Side-chain swaps in a minibinder against an SRPBCC family protein

A tryptophan on one of the target's helices is the most distinctive residue of this site, offering a broad aromatic face to a binder. The site also includes leucines on strands and several acidic loop residues. The target is an SRPBCC family protein from Actinomycetes, and the binder was a 63-residue helical minibinder. Nothing here was measured, and every structure and effect on binding is a prediction.

Target sequence: MTVKHTTFSLERTYPVPPARVFAAWADPVAKNRWFVSEGAHELDFRVGGQETIDGRAPDGGALNLVSTYHDIVPEQRIVYSSTLAGAGALATVSITTVELLPEGDGTRLVLTEQDTFLDDAEKPEWREQGTGDWLDKLGEELK

Starting binder: RDAAWREALEIVAYMREHGFDAEADLAYRQGLAGYVIIGNMEPHLKLIRAALRRVKRAVRRRR

Modelled complex:
């Protein structure tokens, strides 16, 4: 049995105003397009609301991501915590902060995440890489 | 990713067949995360293959 703690930060610049970037988080249809690869997705984008992904592999194995939103400052800041569980076992608990900063006519997004990884079910480098991939997909969504 | 998932399941099955259930459970969970969340399973499969090599060494020592 193991426990690992990590913190990482990622930055991206998008050539659209903060309002457009924020809307891509707030709109369930948009969020589904850039954030979700597989599975049923629900988004209640409000303080105290949850976002869930019920993902399935071809054999029916379940991977569940559940997020709770704790702070939302329109066009500026989003804070949420998440659990990732696979095959009925908790893998990762995390806290994530997204900041949107005006930069010229665009936006600089800064994402900071703190993670607790249990029993090597998810590796920290997978999490950071996957998060970067999602932010790249967000860039594609905003085009 | 479907081919990578099939390989992961074959590895899990081998581990279970030879009585390495804890290793099989971990490999399955790691493969599941790679399949569902990331879509690119190669980093996950690399780790699962390394676990398979350790299990195969242990199986050979039984003989």
């Amino acid at each position: 049995m193991t426990v690992k703690h990590t913190t990482f930060s990622l930055e991206r610049t998008y050539p659209v105003p903060p309002a457009r970037v924020f809307a891509a988080w707030a709109d369930p249809v948009a969020k589904n397009r850039w954030f979700v690869s597989e599975g049923a997705h629900e988004l209640d984008f409000r303080v105290g609301g949850q976002e869930t992904i019920d993902g399935r592999a071809p054999d029916g194995g379940a991977l569940n991501l559940v997020s709770t939103y704790h702070d939302i400052v329109p066009e500026q800041r989003i804070v949420y915590s998440s659990t990732l569980a696979g095959a009925g076992a908790l893998a990762t608990v995390s806290i994530t902060t997204v900041e949107l900063l005006p930069e010229g006519d665009g936006t600089r997004l800064v994402l900071t995440e703190q993670d607790t990884f249990l029993d090597d079910a998810e590796k920290p480098e997978w999490r950071e890489q996957g998060t970067g991939d999602w932010l790249d997909k967000l860039g594609e969504e905003l085009k | 990713r479907d081919a990578a998932w099939r390989e992961a399941l074959e590895i899990v099955a081998y581990m279970r067949e030879h009585g390495f259930d804890a290793e099989a459970d971990l490999a399955y969970r790691q493969g599941l995360a790679g399949y569902v969340i990331i879509g690119n399973m190669e980093p996950h499969l690399k780790l699962i293959r390394a676990a398979l090599r350790r299990v195969k060494r242990a199986v050979r020592r039984r003989r």

At the start, the binder's helix 2 supplied most of the interface. Trp5 on helix 1 lay against target Ala57, Pro58 and Asp59, while helix 3 rested on target Trp126. Each design was made from, and compared with, the best one so far, called the reference.

The Y35M variant was predicted to keep about the affinity of the starting binder. Tyr35, on helix 2, had touched target Ala57 and Pro58, whereas methionine reached only Pro58. New contacts elsewhere, including a salt bridge from binder Arg29 to target Asp119, may have offset the loss. The swap was not kept.

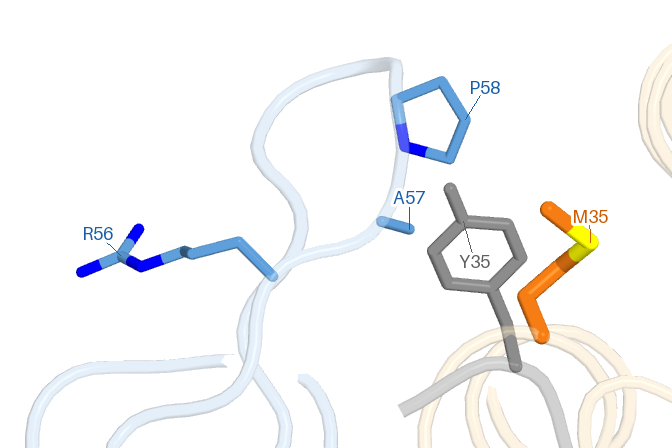
Y35M beside target Ala57 and Pro58, with the old side chain in gray, the new one in orange and the target's residues in blue. Each close-up shows one of several predicted models, with close polar atoms joined by dashes; only those that persist from model to model count as bonds in the text.

The binder was next modified through A33I/I37L, and its predicted affinity rose. On helix 2, Ala33 had only grazed target Leu63, while isoleucine reached Leu84, Ala121 and Glu122. Binder position 37 kept target Leu84 and exchanged Leu63 for Trp134. Fuller coverage of this largely hydrophobic patch probably helped, though neither swap was tested alone. This design became the reference.

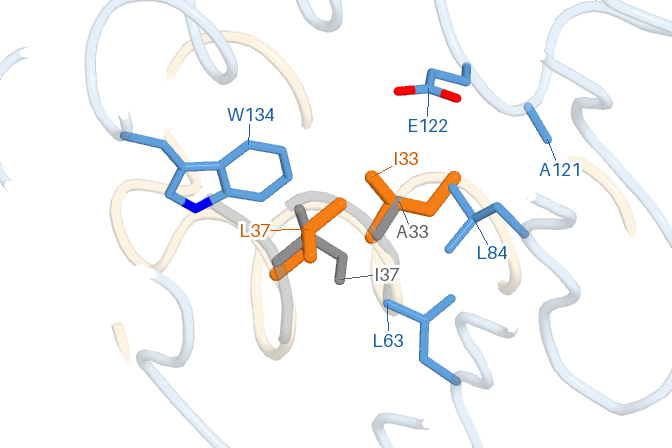
A33I/I37L with target Leu63, Leu84, Ala121, Glu122 and Trp134.

The complex with the W5H/L32H variant was predicted to be far weaker than the reference, and no reliable binding arrangement emerged. Binder Trp5 had covered target Ala57 and Pro58, and Leu32 on helix 2 had nestled among target Gly61, Ala62, Leu63, Gly86 and Ala87. Polar histidine plausibly suited these nonpolar surfaces poorly, but the two effects could not be separated.

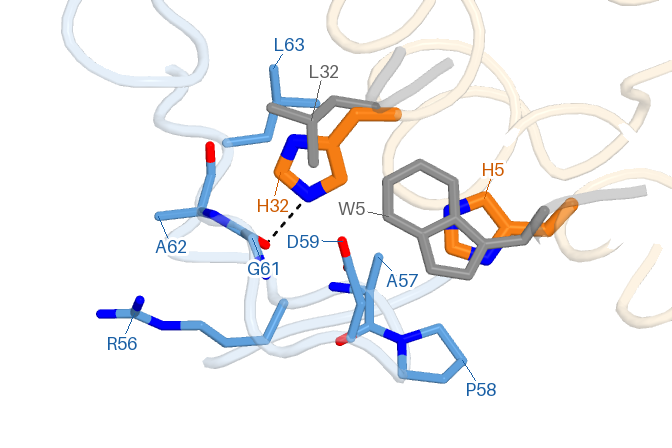
W5H/L32H with target Ala57, Pro58, Gly61, Ala62 and Leu63.

The L26G variant was expected to lose affinity. Leu26 on helix 2 had leaned on target Asp120 and Ala121, and glycine scarcely reached the latter. Binder Ile33 and Leu47 also lost touch with target Ala121 and Lys123, respectively. Besides removing surface, glycine may have loosened the helix.

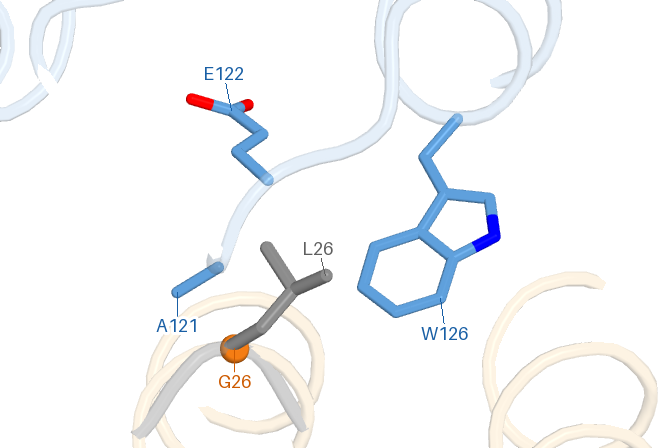
L26G near target Ala121, Glu122 and Trp126, with the old binder laid onto the new pose.

With Y28S/I33F, computed affinity fell sharply, and the binder could not be placed with confidence. Tyr28 on helix 2 had hydrogen-bonded to target Asp59 and touched Ala87. Serine was probably too short to do the same, and phenylalanine may have crowded the space by target Leu84 and Ala121. Either could have been responsible.

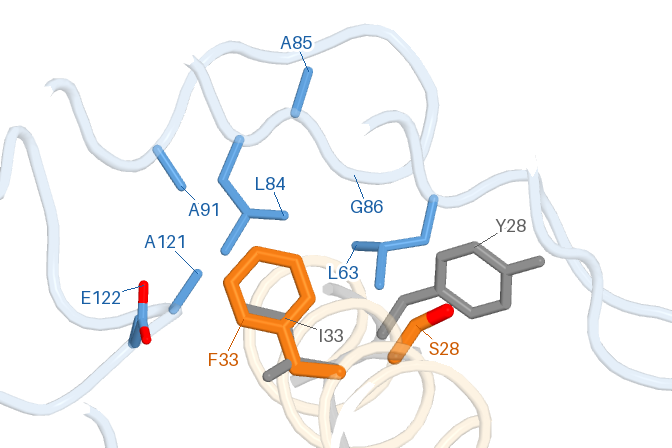
Y28S/I33F with target Leu63, Leu84, Ala121 and Glu122.

The Y28A/Y35F variant bound far less tightly than the reference in the prediction, which gave no dependable structure. Alanine removed the ring and hydroxyl that had met target Asp59, while phenylalanine retained a ring for target Ala57 and Pro58. Since binder position 35 had tolerated methionine, Y28A was the likelier cause.

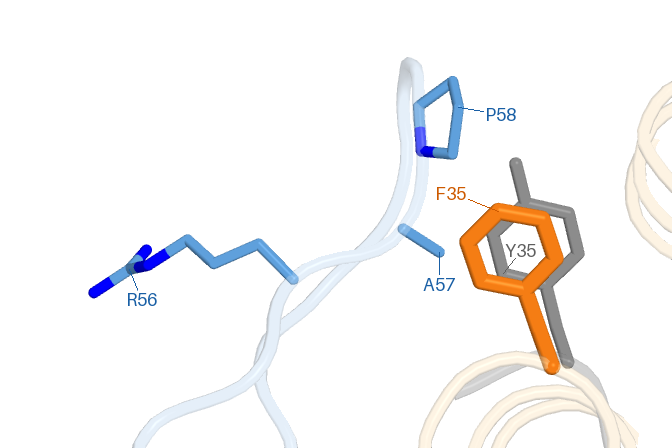
The Y35F swap beside target Arg56, Ala57 and Pro58.

The L26P/R29P variant was predicted to lose much of its affinity, and its position on the target was uncertain. Both original residues had engaged the target loop from Asp119 to Ala121, Arg29 through a salt bridge. Proline lacks a backbone amide hydrogen, so the pair may have disrupted helix 2 as well as removing those side chains.

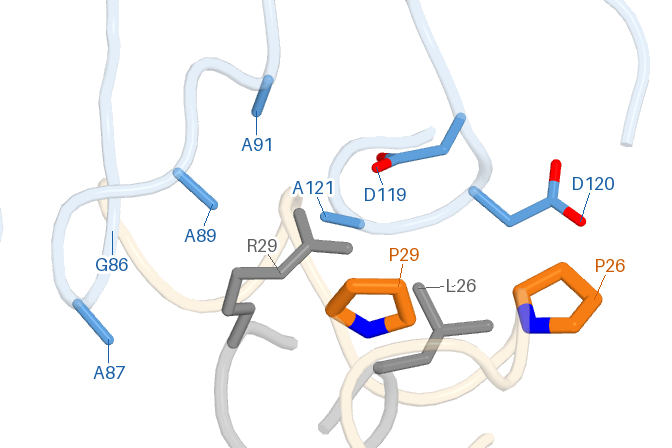
L26P/R29P laid onto the earlier design's pose, near target Ala89, Asp119, Asp120 and Ala121.

When the binder carried L26Y, its modelled affinity dropped steeply. Tyrosine still met target Asp120, but binder positions 26, 30 and 33 all lost their packing against target Ala121, although Gln30 gained a hydrogen bond to its backbone. Together with the glycine result, this suggested that leucine was about the size this spot could use.

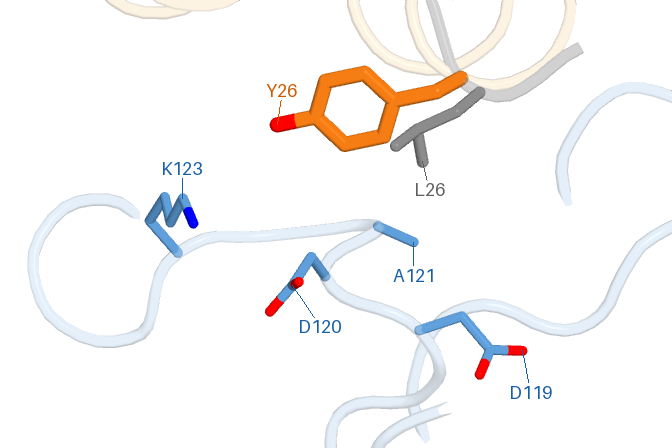
L26Y with target Asp119, Asp120, Ala121 and Lys123.

The complex with R29Y/Q30D was computed to be weaker than the reference. Tyr29 hydrogen-bonded to the backbone of target Gly86 but gave up the salt bridge to Asp119. Binder Asp30 lost glutamine's hydrogen bond to the target Asp120 backbone. The binder shifted, gaining some contacts and losing others. Making it more negative beside an acidic loop was probably unfavorable.

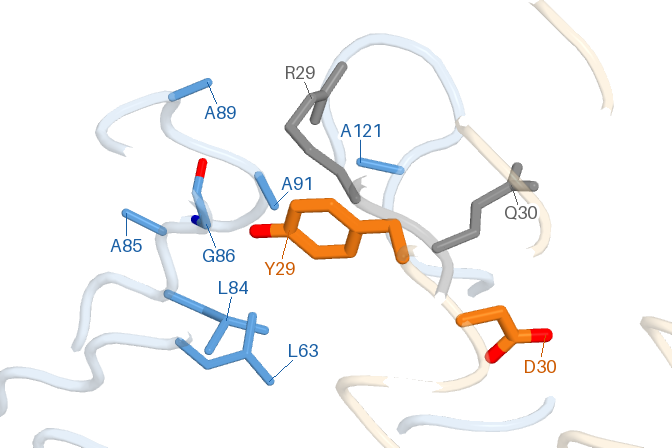
R29Y/Q30D with target Leu84, Gly86, Ala89 and Ala121.

The L9F/L26Y variant was expected to suffer a large loss of affinity, with no trustworthy placement on the target. Leu9 on helix 1 had only brushed target Asp59. L26Y had been very costly alone, so little could be concluded about the phenylalanine.

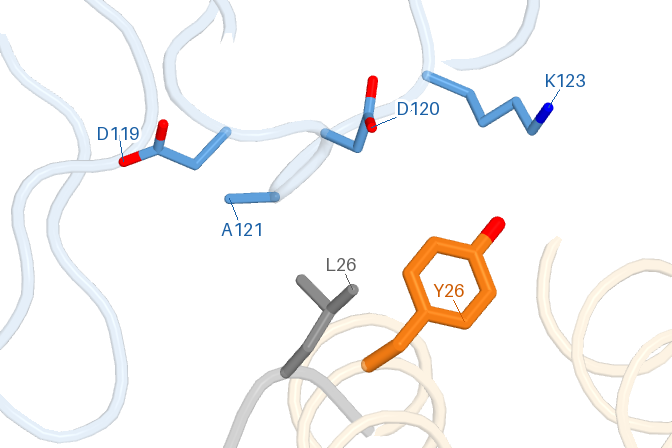
The L26Y swap near target Asp119, Asp120 and Ala121.

With Y28D alone, predicted affinity fell a long way. Aspartate stayed against target Ala87 but lost both the packing and the hydrogen bond with Asp59, whose negative charge may also have repelled it. This supported a role for the missing binder Tyr28 in the earlier paired swaps.

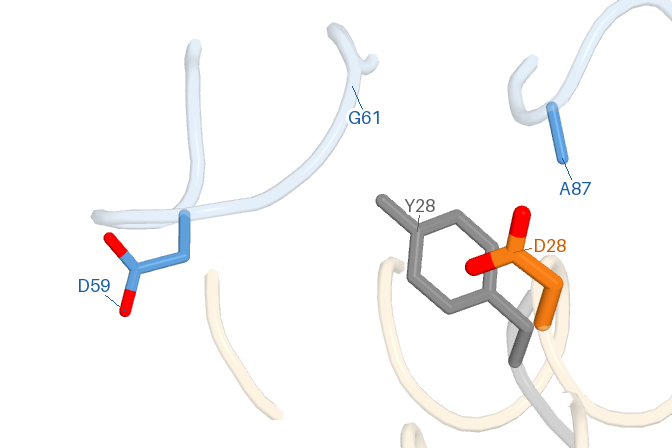
Y28D with target Asp59, Gly61 and Ala87.

The L37P variant was modelled to bind about as tightly as the reference. Leucine had contacted target Leu84 and Trp134, whereas proline met target Leu63 and made a backbone hydrogen bond to the target's Ser37. Its place near the end of helix 2 may have limited the disruption. Leucine was retained.

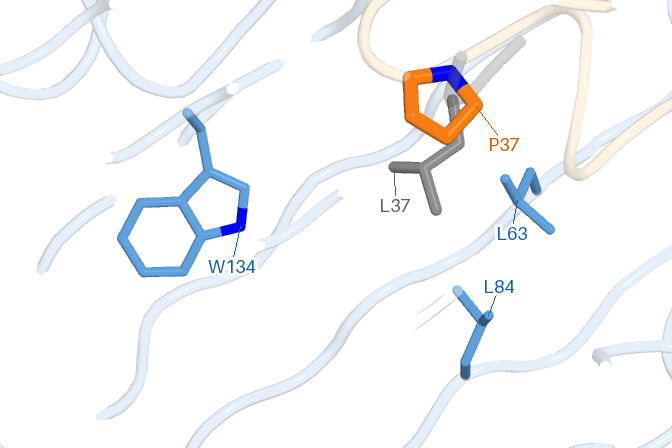
L37P with target Leu63, Leu84 and Trp134.

The L32F variant was predicted to lose a great deal of affinity, and no convincing complex formed. Binder Leu32 had fitted close to target Gly61 and Gly86, where the surface is largely backbone. A rigid ring may not fit there, which would also agree with the earlier histidine design.

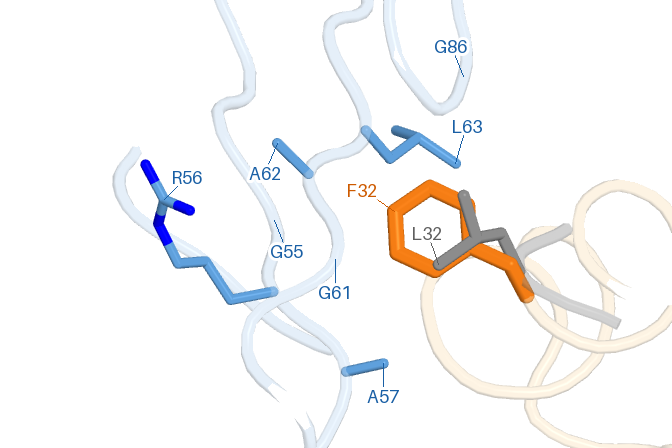
L32F with target Gly61, Ala62, Leu63 and Gly86.

The W5V swap lowered the binder's computed affinity. Valine kept target Pro58 but no longer reached Ala57, presumably because it covers much less area than tryptophan. New hydrogen bonds from binder Arg29 to the target backbone apparently did not compensate.

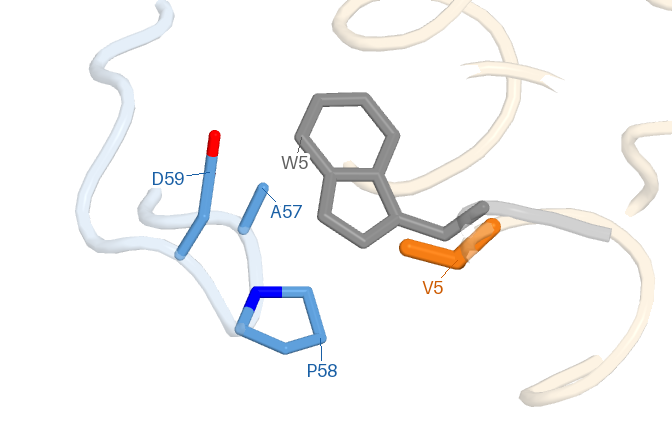
W5V with target Ala57, Pro58 and Asp59.

The complex with W5T was predicted to be far weaker than the reference. Threonine held no lasting contact with the target. It resembles valine in shape but has a hydroxyl in place of a methyl, suggesting that the patch at target Pro58 favored nonpolar surface as well as reach.

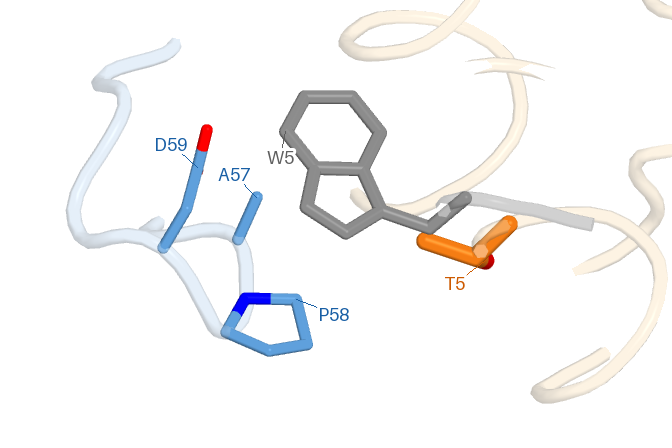
W5T with target Ala57, Pro58 and Asp59.

The H44P variant was expected to gain a great deal of affinity. Proline touched target Trp126, as histidine had, but binder Ile33 and Ile38 now met that ring too. Position 44 lies near the start of helix 3, where proline is often comfortable, and it may have helped both helices settle around the tryptophan. This design became the reference.

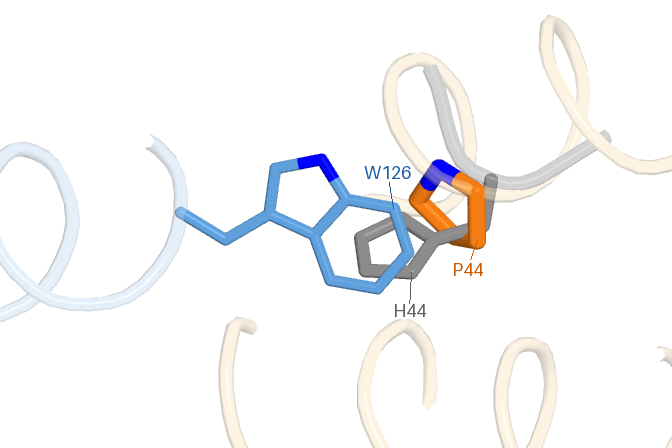
H44P beside target Trp126.

With W5Y, modelled affinity held about steady. Tyrosine preserved the contacts with target Ala57 and Pro58 and added a hydrogen bond to Asp59. Another large aromatic ring thus seemed sufficient, though the extra bond brought no clear benefit. Trp5 stayed in the binder.

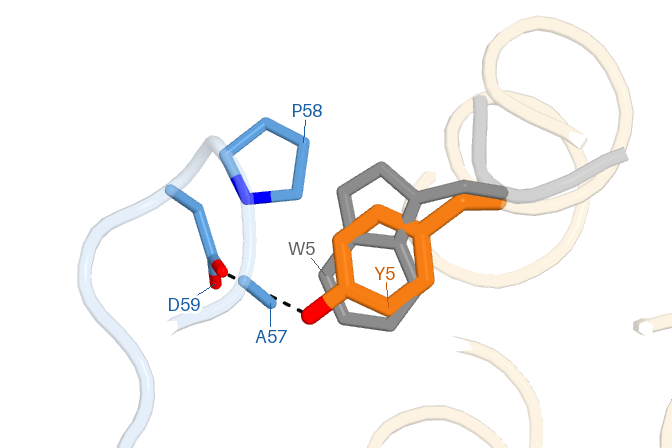
W5Y with target Ala57, Pro58 and Asp59.

The I38Y variant was predicted to bind more tightly than the reference. At the end of helix 2, isoleucine had touched only target Trp126. Tyrosine kept that contact, extended to Gly130 and Trp134, and hydrogen-bonded to Glu122 and Arg127. A ring with a polar tip appeared to suit this aromatic patch edged with charges, and the design became the reference.

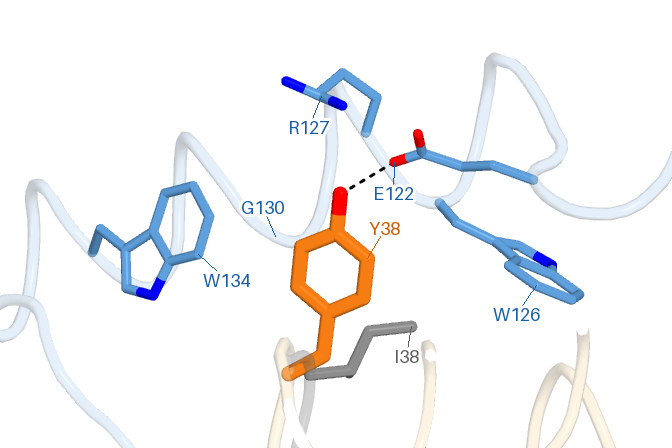
I38Y with target Glu122, Trp126, Arg127, Gly130 and Trp134.

The P43A variant was computed to keep roughly the affinity of the reference. Alanine on helix 3 rested against target Trp126 as proline had, so a small nonpolar side chain seemed enough. The swap was not carried forward.

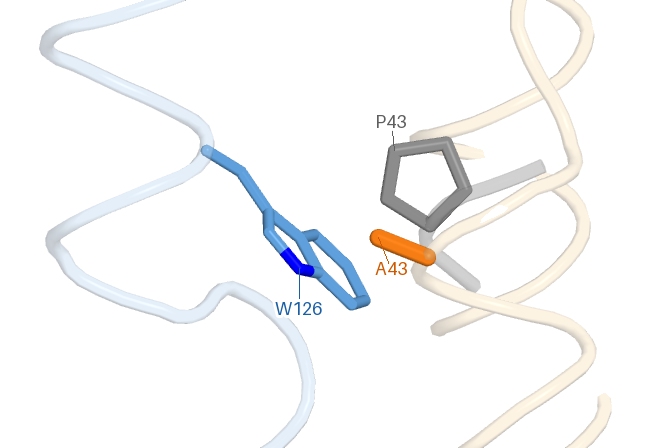
P43A beside target Trp126.

The best design overall carried A33I/I37L/I38Y/H44P. It was predicted to bind far better than the starting binder, with a confidently modelled interface.

Final binder: RDAAWREALEIVAYMREHGFDAEADLAYRQGLIGYVLYGNMEPPLKLIRAALRRVKRAVRRRR

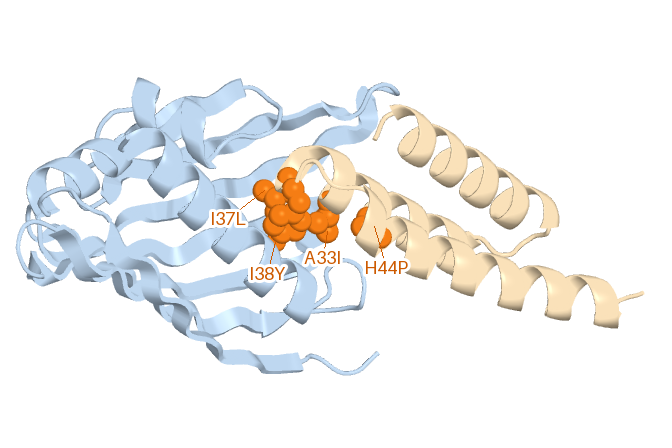
The whole final complex, with the target in pale blue, the binder in pale orange and the side chains that differ from the start as orange spheres.

For this target, the predictions favored a binder that surrounds Trp126 and covers the neighboring Leu84 and Trp134. On the binder, that meant proline at 44, tyrosine at 38 and the aliphatic pair Ile33 and Leu37, with proline also tolerated at 37 and either proline or alanine at 43. The target stretch from Ala57 to Asp59 favored a large aromatic at binder position 5 and a hydrogen-bonding tyrosine at 28, while position 35 accepted tyrosine or methionine. Binder Leu32 suited the surface by target Gly61 and Gly86, and binder Leu26, Arg29 and Gln30 suited the acidic loop around target Asp119.

The predictions disfavored small side chains at binder position 5, glycine or tyrosine at 26, aspartate at 28 and an aromatic ring at 32. On the less direct evidence of paired swaps, they also argued against prolines at 26 and 29 within helix 2, and against added negative charge facing the target's acidic loop.